Designing a minibinder against a putative integron gene cassette protein

The target, a putative integron gene cassette protein from bacteria: MVELTKEFLELEGVIARKSLLDAIQSDQSNPGCERRTFNFNLFDVEIDYVSGSVTVEDAISPCRDELVPLAAFLDVLRSV

The starting binder, 74 residues long: SEEEEIEEIVSESSALIRELQAAGEPEYFERLDELKARLKAILAMKDISLEEKKEALREVLEDLEEIRREMEAQ

Predicted complex (target, then binder):
């Protein structure tokens, strides 16, 4: 279930999607990259390449977060 | 650009919301929740121009600044 991730992309727009896709593609080409954090205007995103997971957190509404497998996160980034 | 101006308004609004929530003054919680919802609704709108979106977002920021001024005047 990726409800918050979809809200994140709807609200932060094309720039956030492009930034994430570009950064992830670069990170995956770097064998030493274990973790990446993004602080957007309304959301924070943390990618853990070791565990293959992504945490999406609503930065202005406490306790709203979502843990998503990296593969599922990428599917959402690419689908729209 | 309009998109850059919108991004700046959203960035300022987000920072101010976080500041006001951290102050923890219960009398403003309902107004803050309404403004957070209005901010997100405006950003999700697909049938308005960028200029209309920018002006609506500016109003949200102005209302947030008013809350801060009220808190400082206490």

The site combines target loops carrying Asn41, Leu42, Ile60 and Ser61 with a helix carrying Glu7, Glu10 and Leu11. Asp44 and Asp58 lie on strands, so hydrophobic side chains share this surface with acidic ones. The binder faces it with helix 1, which includes positions 7 to 21, and helix 2, which includes positions 36 to 44. All structures and binding outcomes here are computed predictions, not experimental measurements. Every mutation is in the binder, and each round is built on and compared with the running best.

1. What happens if helix 2 takes leucine 39 to phenylalanine, lysine 40 to alanine and leucine 43 to tryptophan? Both leucines only graze the target, while Lys40 forms salt bridges with target Glu7 and Asp58, hydrogen-bonds to Ser61 and lies against Leu11 and Ile60. The variant ranks far worse, and the model cannot place it with confidence. Lost charge pairing and crowding by the new rings are both plausible causes.

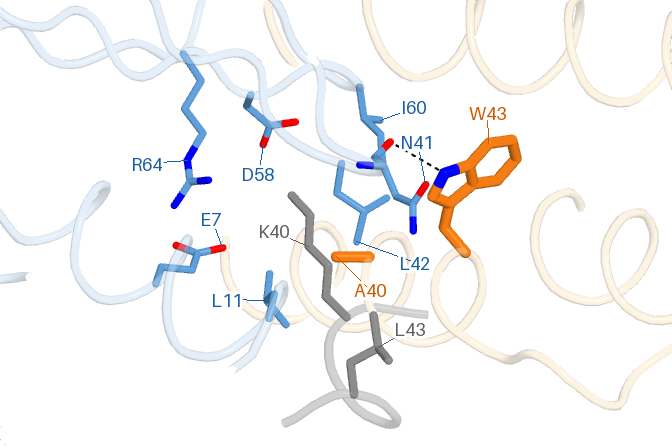
Lysine 40 to alanine and leucine 43 to tryptophan, with old side chains gray, new ones orange and target residues, including Glu7, Leu11 and Asp58, blue. Throughout, dashed lines are the polar contacts of just the one model drawn; a bond that most other predictions lack is treated as absent in the text.

2. How does helix 1 respond to valine 10 to leucine and serine 14 to isoleucine? Val10 rests on target Asn41 and Leu42, and Ser14 hydrogen-bonds to the Asn41 backbone. The calculation strongly disfavors the pair and finds no dependable binding mode. Both side chains grow, which may hold the helix away from the loop.

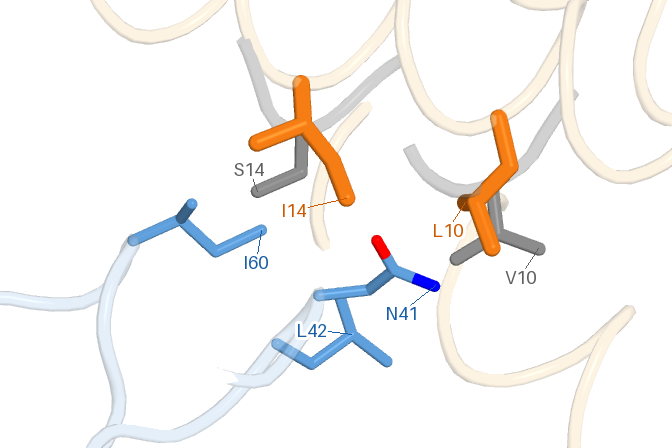
Valine 10 to leucine and serine 14 to isoleucine beside target Asn41, Leu42 and Ile60.

3. What of glutamate 7 to tyrosine, serine 14 to asparagine and lysine 40 to aspartate? The binder's Glu7 and Ser14 hydrogen-bond to target Asn41, while Lys40 pairs with target Glu7 and Asp58. This is a much poorer predicted binder, with no reliable placement. Aspartate would face like charges, a likely penalty, though the helix 1 mutations may contribute.

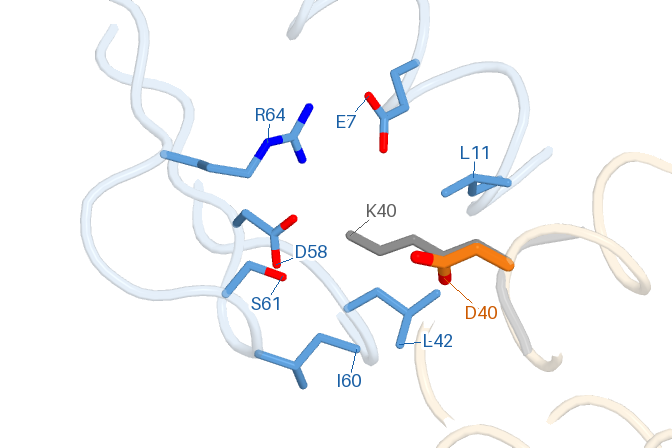
Lysine 40 to aspartate, overlaid on the earlier pose near target Glu7 and Asp58.

4. Where do serine 14 to proline and leucine 39 to isoleucine lead? Ser14 bonds to the target's Asn41 backbone, and Leu39 brushes its Leu42 and Ile60. The design ranks far worse, and its position is uncertain. Proline lacks the amide hydrogen that helical bonding requires, so it may distort helix 1.

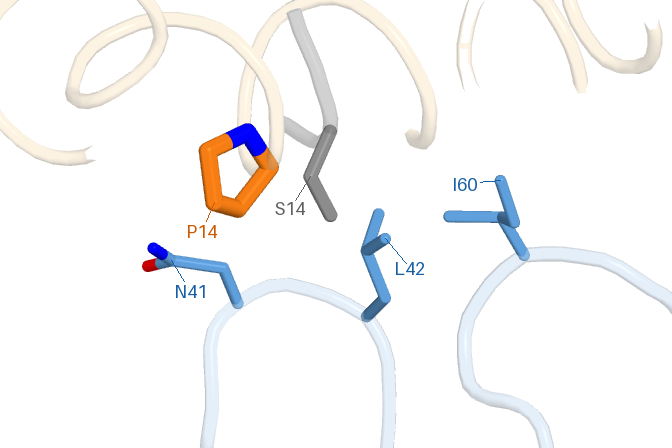
Serine 14 to proline, overlaid on the earlier pose near target Asn41 and Leu42.

5. What follows from glutamate 7 to serine, leucine 39 to asparagine and lysine 40 to glycine? The old residues respectively bond to target Asn41, skim Leu42 and bridge to target Glu7 and Asp58. The variant is heavily disfavored, and no trustworthy complex emerges. Glycine removes the charged side chain and tends to loosen helices, either of which could matter.

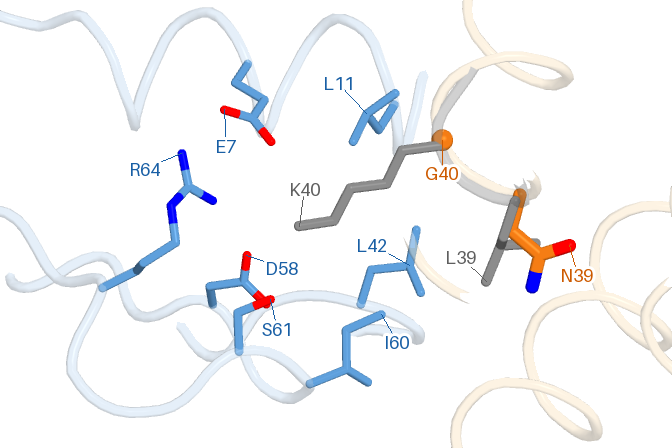
Lysine 40 to glycine and leucine 39 to asparagine, overlaid on the earlier pose near target Leu42, Asp58 and Ile60.

6. How do serine 11 to threonine and lysine 36 to arginine fare? Ser11 just reaches target Asn41, while Lys36 leans on target Ile60 and hydrogen-bonds to its backbone. The result is a far poorer predicted binder that cannot be confidently placed. Both mutations are conservative, and the contacts do not explain so large a drop.

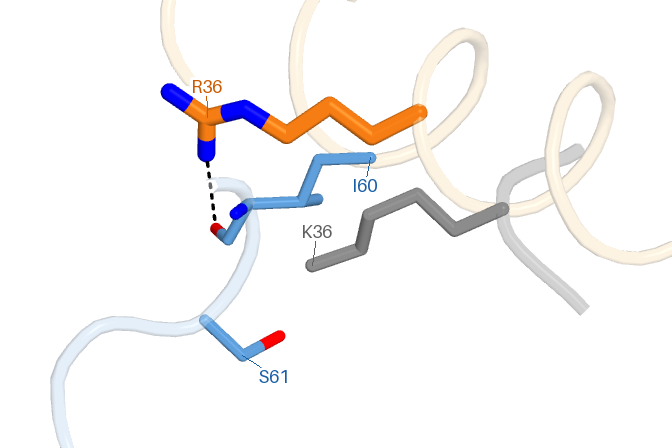
Lysine 36 to arginine beside target Ile60 and Ser61.

7. What if helix 1 takes glutamate 7 to arginine, valine 10 to leucine and arginine 18 to glutamine? Binder Glu7 and Val10 engage target Asn41, and Arg18 lightly touches Asn41, Ala59 and Ile60. The calculation disfavors this sharply, leaving the binding mode unresolved. Leucine 10 recurs from round 2 and is a suspect, but so is the reversed charge at position 7.

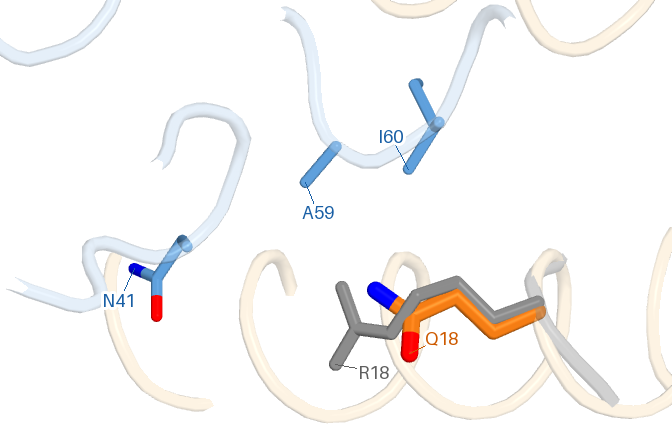
Arginine 18 to glutamine, overlaid on the earlier pose near target Asn41, Ala59 and Ile60.

8. What comes of serine 11 to isoleucine, arginine 18 to glutamate and lysine 40 to tyrosine? Ser11 and Arg18 graze target Asn41, and Lys40 holds its salt bridges. The variant ranks much worse, without a credible pose. Removing positive charges and adding a negative one probably suits this acidic site poorly.

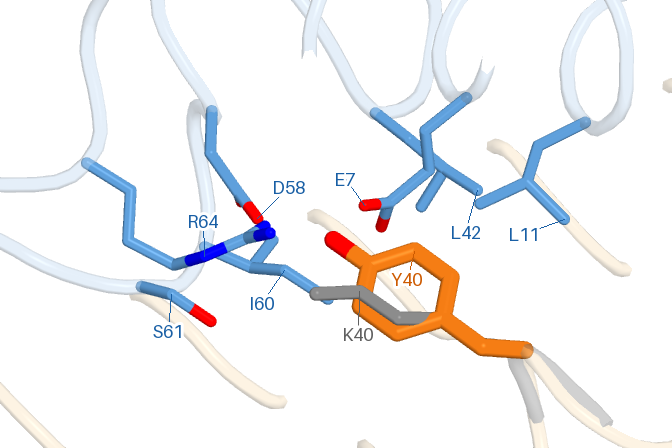
Lysine 40 to tyrosine, overlaid on the earlier pose near target Glu7, Leu11 and Asp58.

9. How about arginine 18 to valine, glutamine 21 to tryptophan and lysine 40 to tryptophan? All three old residues meet target Ile60: Arg18 faintly, Gln21 by bonding to its backbone and Lys40 by packing. Predicted binding is far poorer, and no clear arrangement appears. The bulky rings may fit badly, and they cannot replace the lysine's salt bridges.

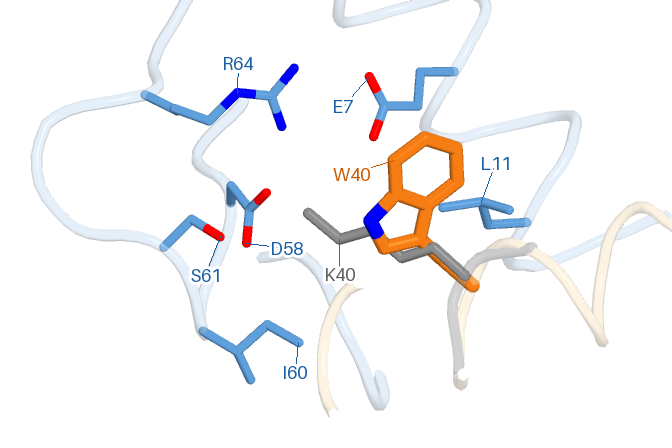
Lysine 40 to tryptophan, overlaid on the earlier pose near target Leu11, Asp58 and Ile60.

10. What do valine 10 to isoleucine and serine 14 to alanine do? Val10 lies against target Asn41 and Leu42, and Ser14 bonds to the Asn41 backbone. The pair is favored by the calculation and becomes the running best. Ile10 rests on Asn41, Ala14 lightly touches Asn41, Leu42 and Ile60, and the binder's Gln21 gains packing against target Pro62. Alanine's small size and preference for helices may outweigh the lost hydrogen bond, though neither mutation is tested alone.

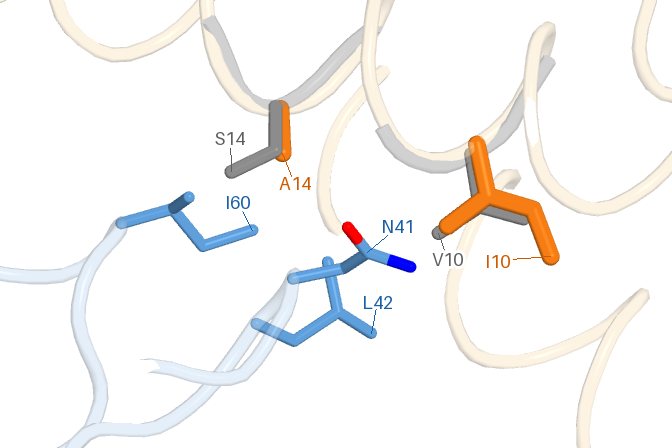
Valine 10 to isoleucine and serine 14 to alanine beside target Asn41, Leu42 and Ile60.

11. With Ile10 and Ala14 carried forward, what of serine 11 to alanine, lysine 36 to valine and lysine 40 to valine? Ser11 skims target Asn41, both lysines contact Ile60, and Lys40 still pairs with target Glu7 and Asp58. The design ranks far worse and has no reliable pose. Valine is uncharged and a weak helix former, so both attraction and helix 2 may suffer.

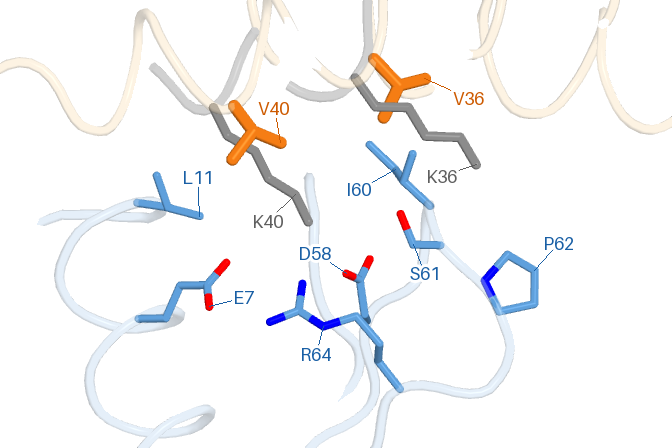
Lysine 36 to valine and lysine 40 to valine near target Glu7, Asp58 and Ile60.

12. How does the binder take glutamate 7 to lysine with lysine 40 to proline? Its Glu7 bonds to target Asn41, and its Lys40 spans the target's Leu11, Ile60 and neighboring acids. The calculation strongly disfavors the variant and cannot settle its position. Proline probably disturbs helix 2 besides removing the salt bridges, and the charge reversal may add to the cost.

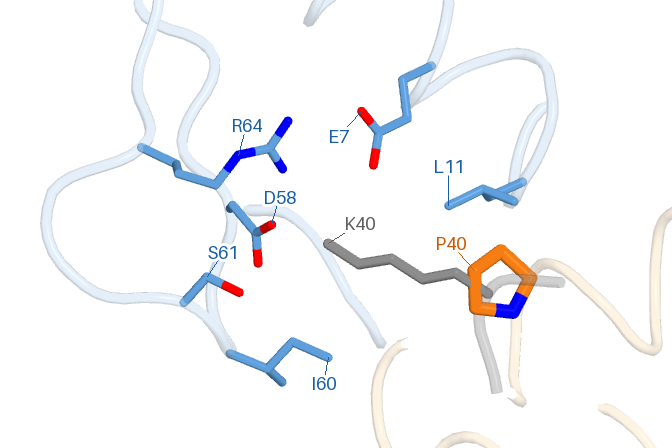
Lysine 40 to proline, overlaid on the earlier pose near target Glu7, Leu11 and Asp58.

13. What is the effect of glutamate 7 to histidine, lysine 36 to phenylalanine and leucine 39 to glutamate? The old residues respectively bond to target Asn41, bond to the Ile60 backbone and brush Leu42 and Ile60. A much poorer predicted binder results, its placement uncertain. One possible cause is the cost of putting a carboxylate beside those hydrophobic residues.

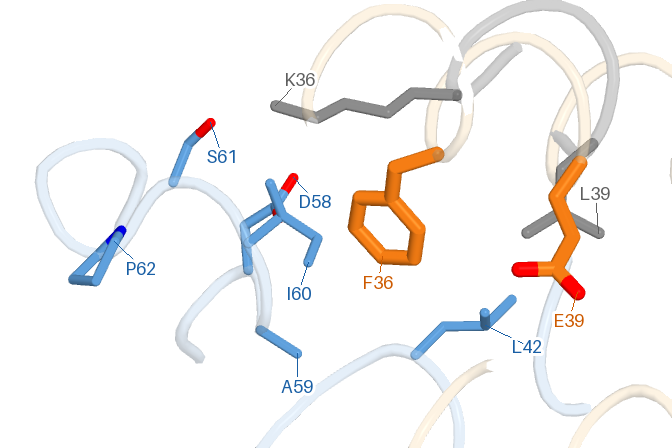
Lysine 36 to phenylalanine and leucine 39 to glutamate near target Leu42, Asp58 and Ile60.

14. Where do serine 11 to valine and lysine 36 to alanine leave the design? Ser11 grazes target Asn41, while Lys36 both packs against and bonds to Ile60. The ranking is about the same, so the running best stays. Val11 still only grazes Asn41, and Ala36 keeps the packing without the bond. Binder Arg18 gains a hydrogen bond to the target's Phe40 backbone and a salt bridge with Asp44. Binder Lys40 gains a bond to target Ser61 but loses its bridge to target Glu7, and Ile10 loses its packing on Asn41. These shifts may roughly cancel.

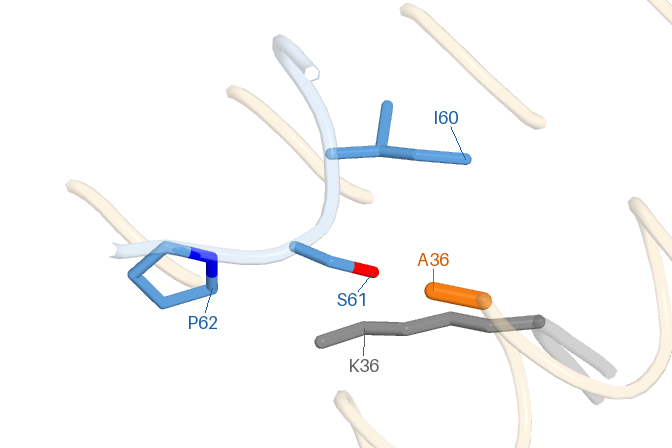
Lysine 36 to alanine beside target Ile60, Ser61 and Pro62.

15. And serine 11 to histidine with lysine 36 to leucine? The same contacts with target Asn41 and Ile60 are in play. The calculation is essentially indifferent, and neither mutation is kept. His11 stays marginal and Leu36 lies against Ile60. Binder Ala14 and Arg18 gain packing on Asn41 and Ile60 respectively, while Gln21 loses it on Pro62. Again the Lys36 hydrogen bond appears dispensable.

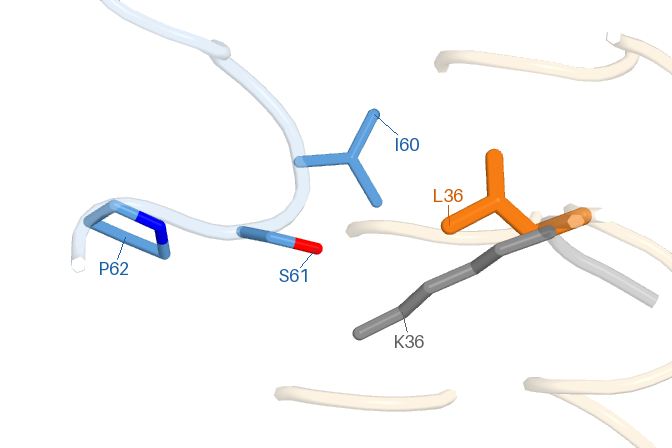
Lysine 36 to leucine beside target Ile60, Ser61 and Pro62.

16. What happens with isoleucine 17 to serine, glutamine 21 to alanine and lysine 36 to arginine? Ile17 and Lys36 sit against target Ile60, and Gln21 against Pro62. The variant ranks far worse, with no dependable complex. The smaller side chains probably leave that loop poorly covered, although arginine 36, also present in round 6, could share the blame.

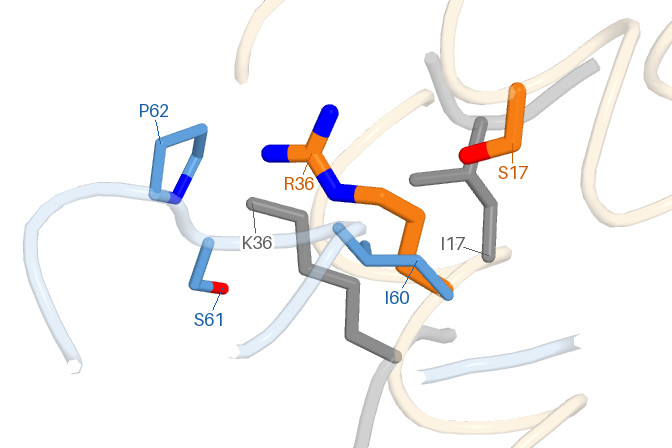
Isoleucine 17 to serine and lysine 36 to arginine near target Ile60 and Pro62.

17. How does helix 2 respond to lysine 36 to alanine, alanine 37 to glutamate and alanine 44 to arginine? Lys36 engages target Ile60, Ala37 has no steady contact, and Ala44 just reaches target Glu10 and Leu11. This is a better predicted binder and becomes the running best. Arg44 forms salt bridges with target Glu7 and Glu10 and lies along Glu10 and Leu11. Ala36 rests on Ile60, and Glu37 skims Ser61. In helix 1, Ala14 settles against target Asn41, while Arg18 bonds to the target's Phe40 backbone and pairs with Asp44. A long, positive side chain reaching the acidic helix is a likely explanation, but the round does not isolate it.

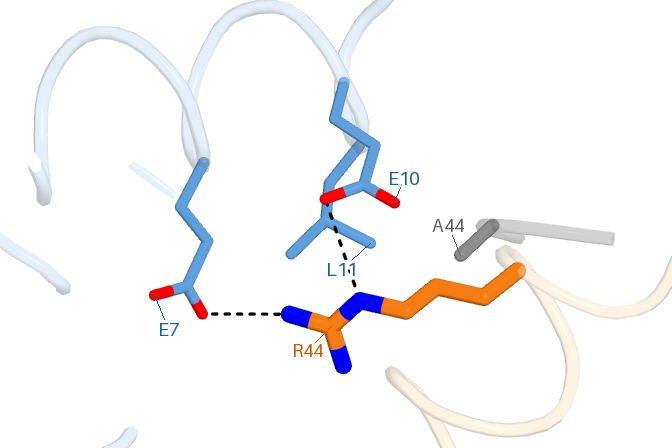
Alanine 44 to arginine beside target Glu7, Glu10 and Leu11.

18. With those three mutations carried forward, what of isoleucine 10 to threonine and lysine 40 to alanine? Ile10 rests on target Asn41, while Lys40 now pairs with Asp58, bonds to Ser61 and touches Leu11 and Ile60. The calculation heavily disfavors the pair and gives no convincing placement. Arg44 may be unable to stand in for Lys40, though the smaller, polar threonine could also be responsible.

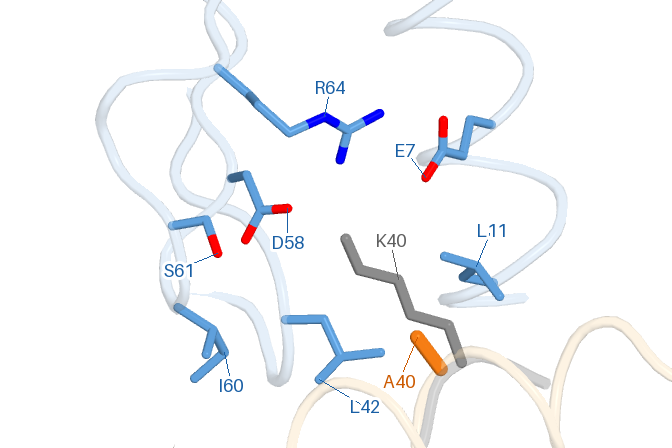
Lysine 40 to alanine near target Leu11, Asp58, Ile60 and Ser61.

19. What results from glutamate 7 to glutamine, isoleucine 17 to glutamine and lysine 40 to arginine? Binder Glu7 bonds to target Asn41, Ile17 lies on Ile60, and Lys40 contacts Leu11, Asp58, Ile60 and Ser61. The design ranks worse, and the running best stands. Gln7 loses the hydrogen bond, Gln17 still meets Ile60, and Arg40 keeps the lysine's contacts except the packing on Ile60. A looser hold on Asn41 and less hydrophobic cover for Ile60 may explain the decline.

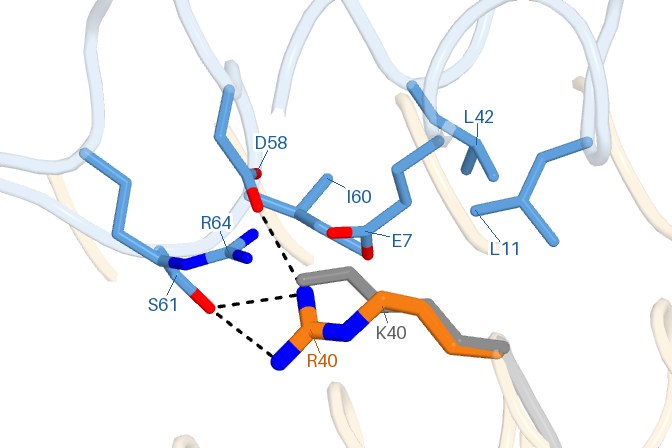
Lysine 40 to arginine near target Leu11, Asp58, Ile60 and Ser61.

The overall best comes from round 17 and carries valine 10 to isoleucine, serine 14 to alanine, lysine 36 to alanine, alanine 37 to glutamate and alanine 44 to arginine. It ranks far better than the start, and its interface is predicted with confidence.

Its sequence: SEEEEIEEIISESAALIRELQAAGEPEYFERLDELAERLKAILRMKDISLEEKKEALREVLEDLEEIRREMEAQ

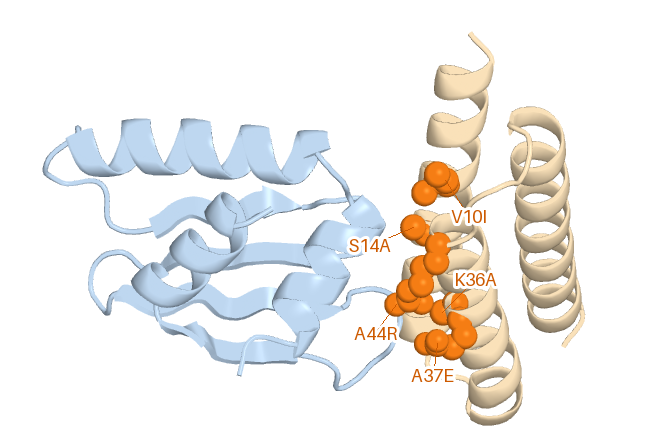
The whole final complex, with the target pale blue, the binder pale orange and side chains that differ from the start as orange spheres.

What, then, does this target want? On binder helix 2, the predictions favor long, positive side chains that pair with acids while lying against target Leu11: lysine at 40 for Asp58, despite the like charge of nearby target Arg64, and arginine at 44 for target Glu7 and Glu10. Position 36 can meet target Ile60 with just an alanine.

On helix 1, they favor a close fit around target Asn41, with a hydrogen-bonding glutamate at 7, a hydrophobic isoleucine at 10 and a small alanine at 14. Arginine at 18 reaches target Asp44 and the backbone of Phe40 and Asn41. Isoleucine at 17 covers target Ile60, while glutamine at 21 bonds to that residue's backbone and rests on Pro62.

The predictions disfavor every variant that replaces the binder's Lys40 or Glu7, as well as those with a helical proline, leucine at 10, a residue larger than serine at 14, a polar residue at 17, arginine at 36 or a substitute for Leu39. Because the mutations always come in groups, these cautions are inferences from combinations.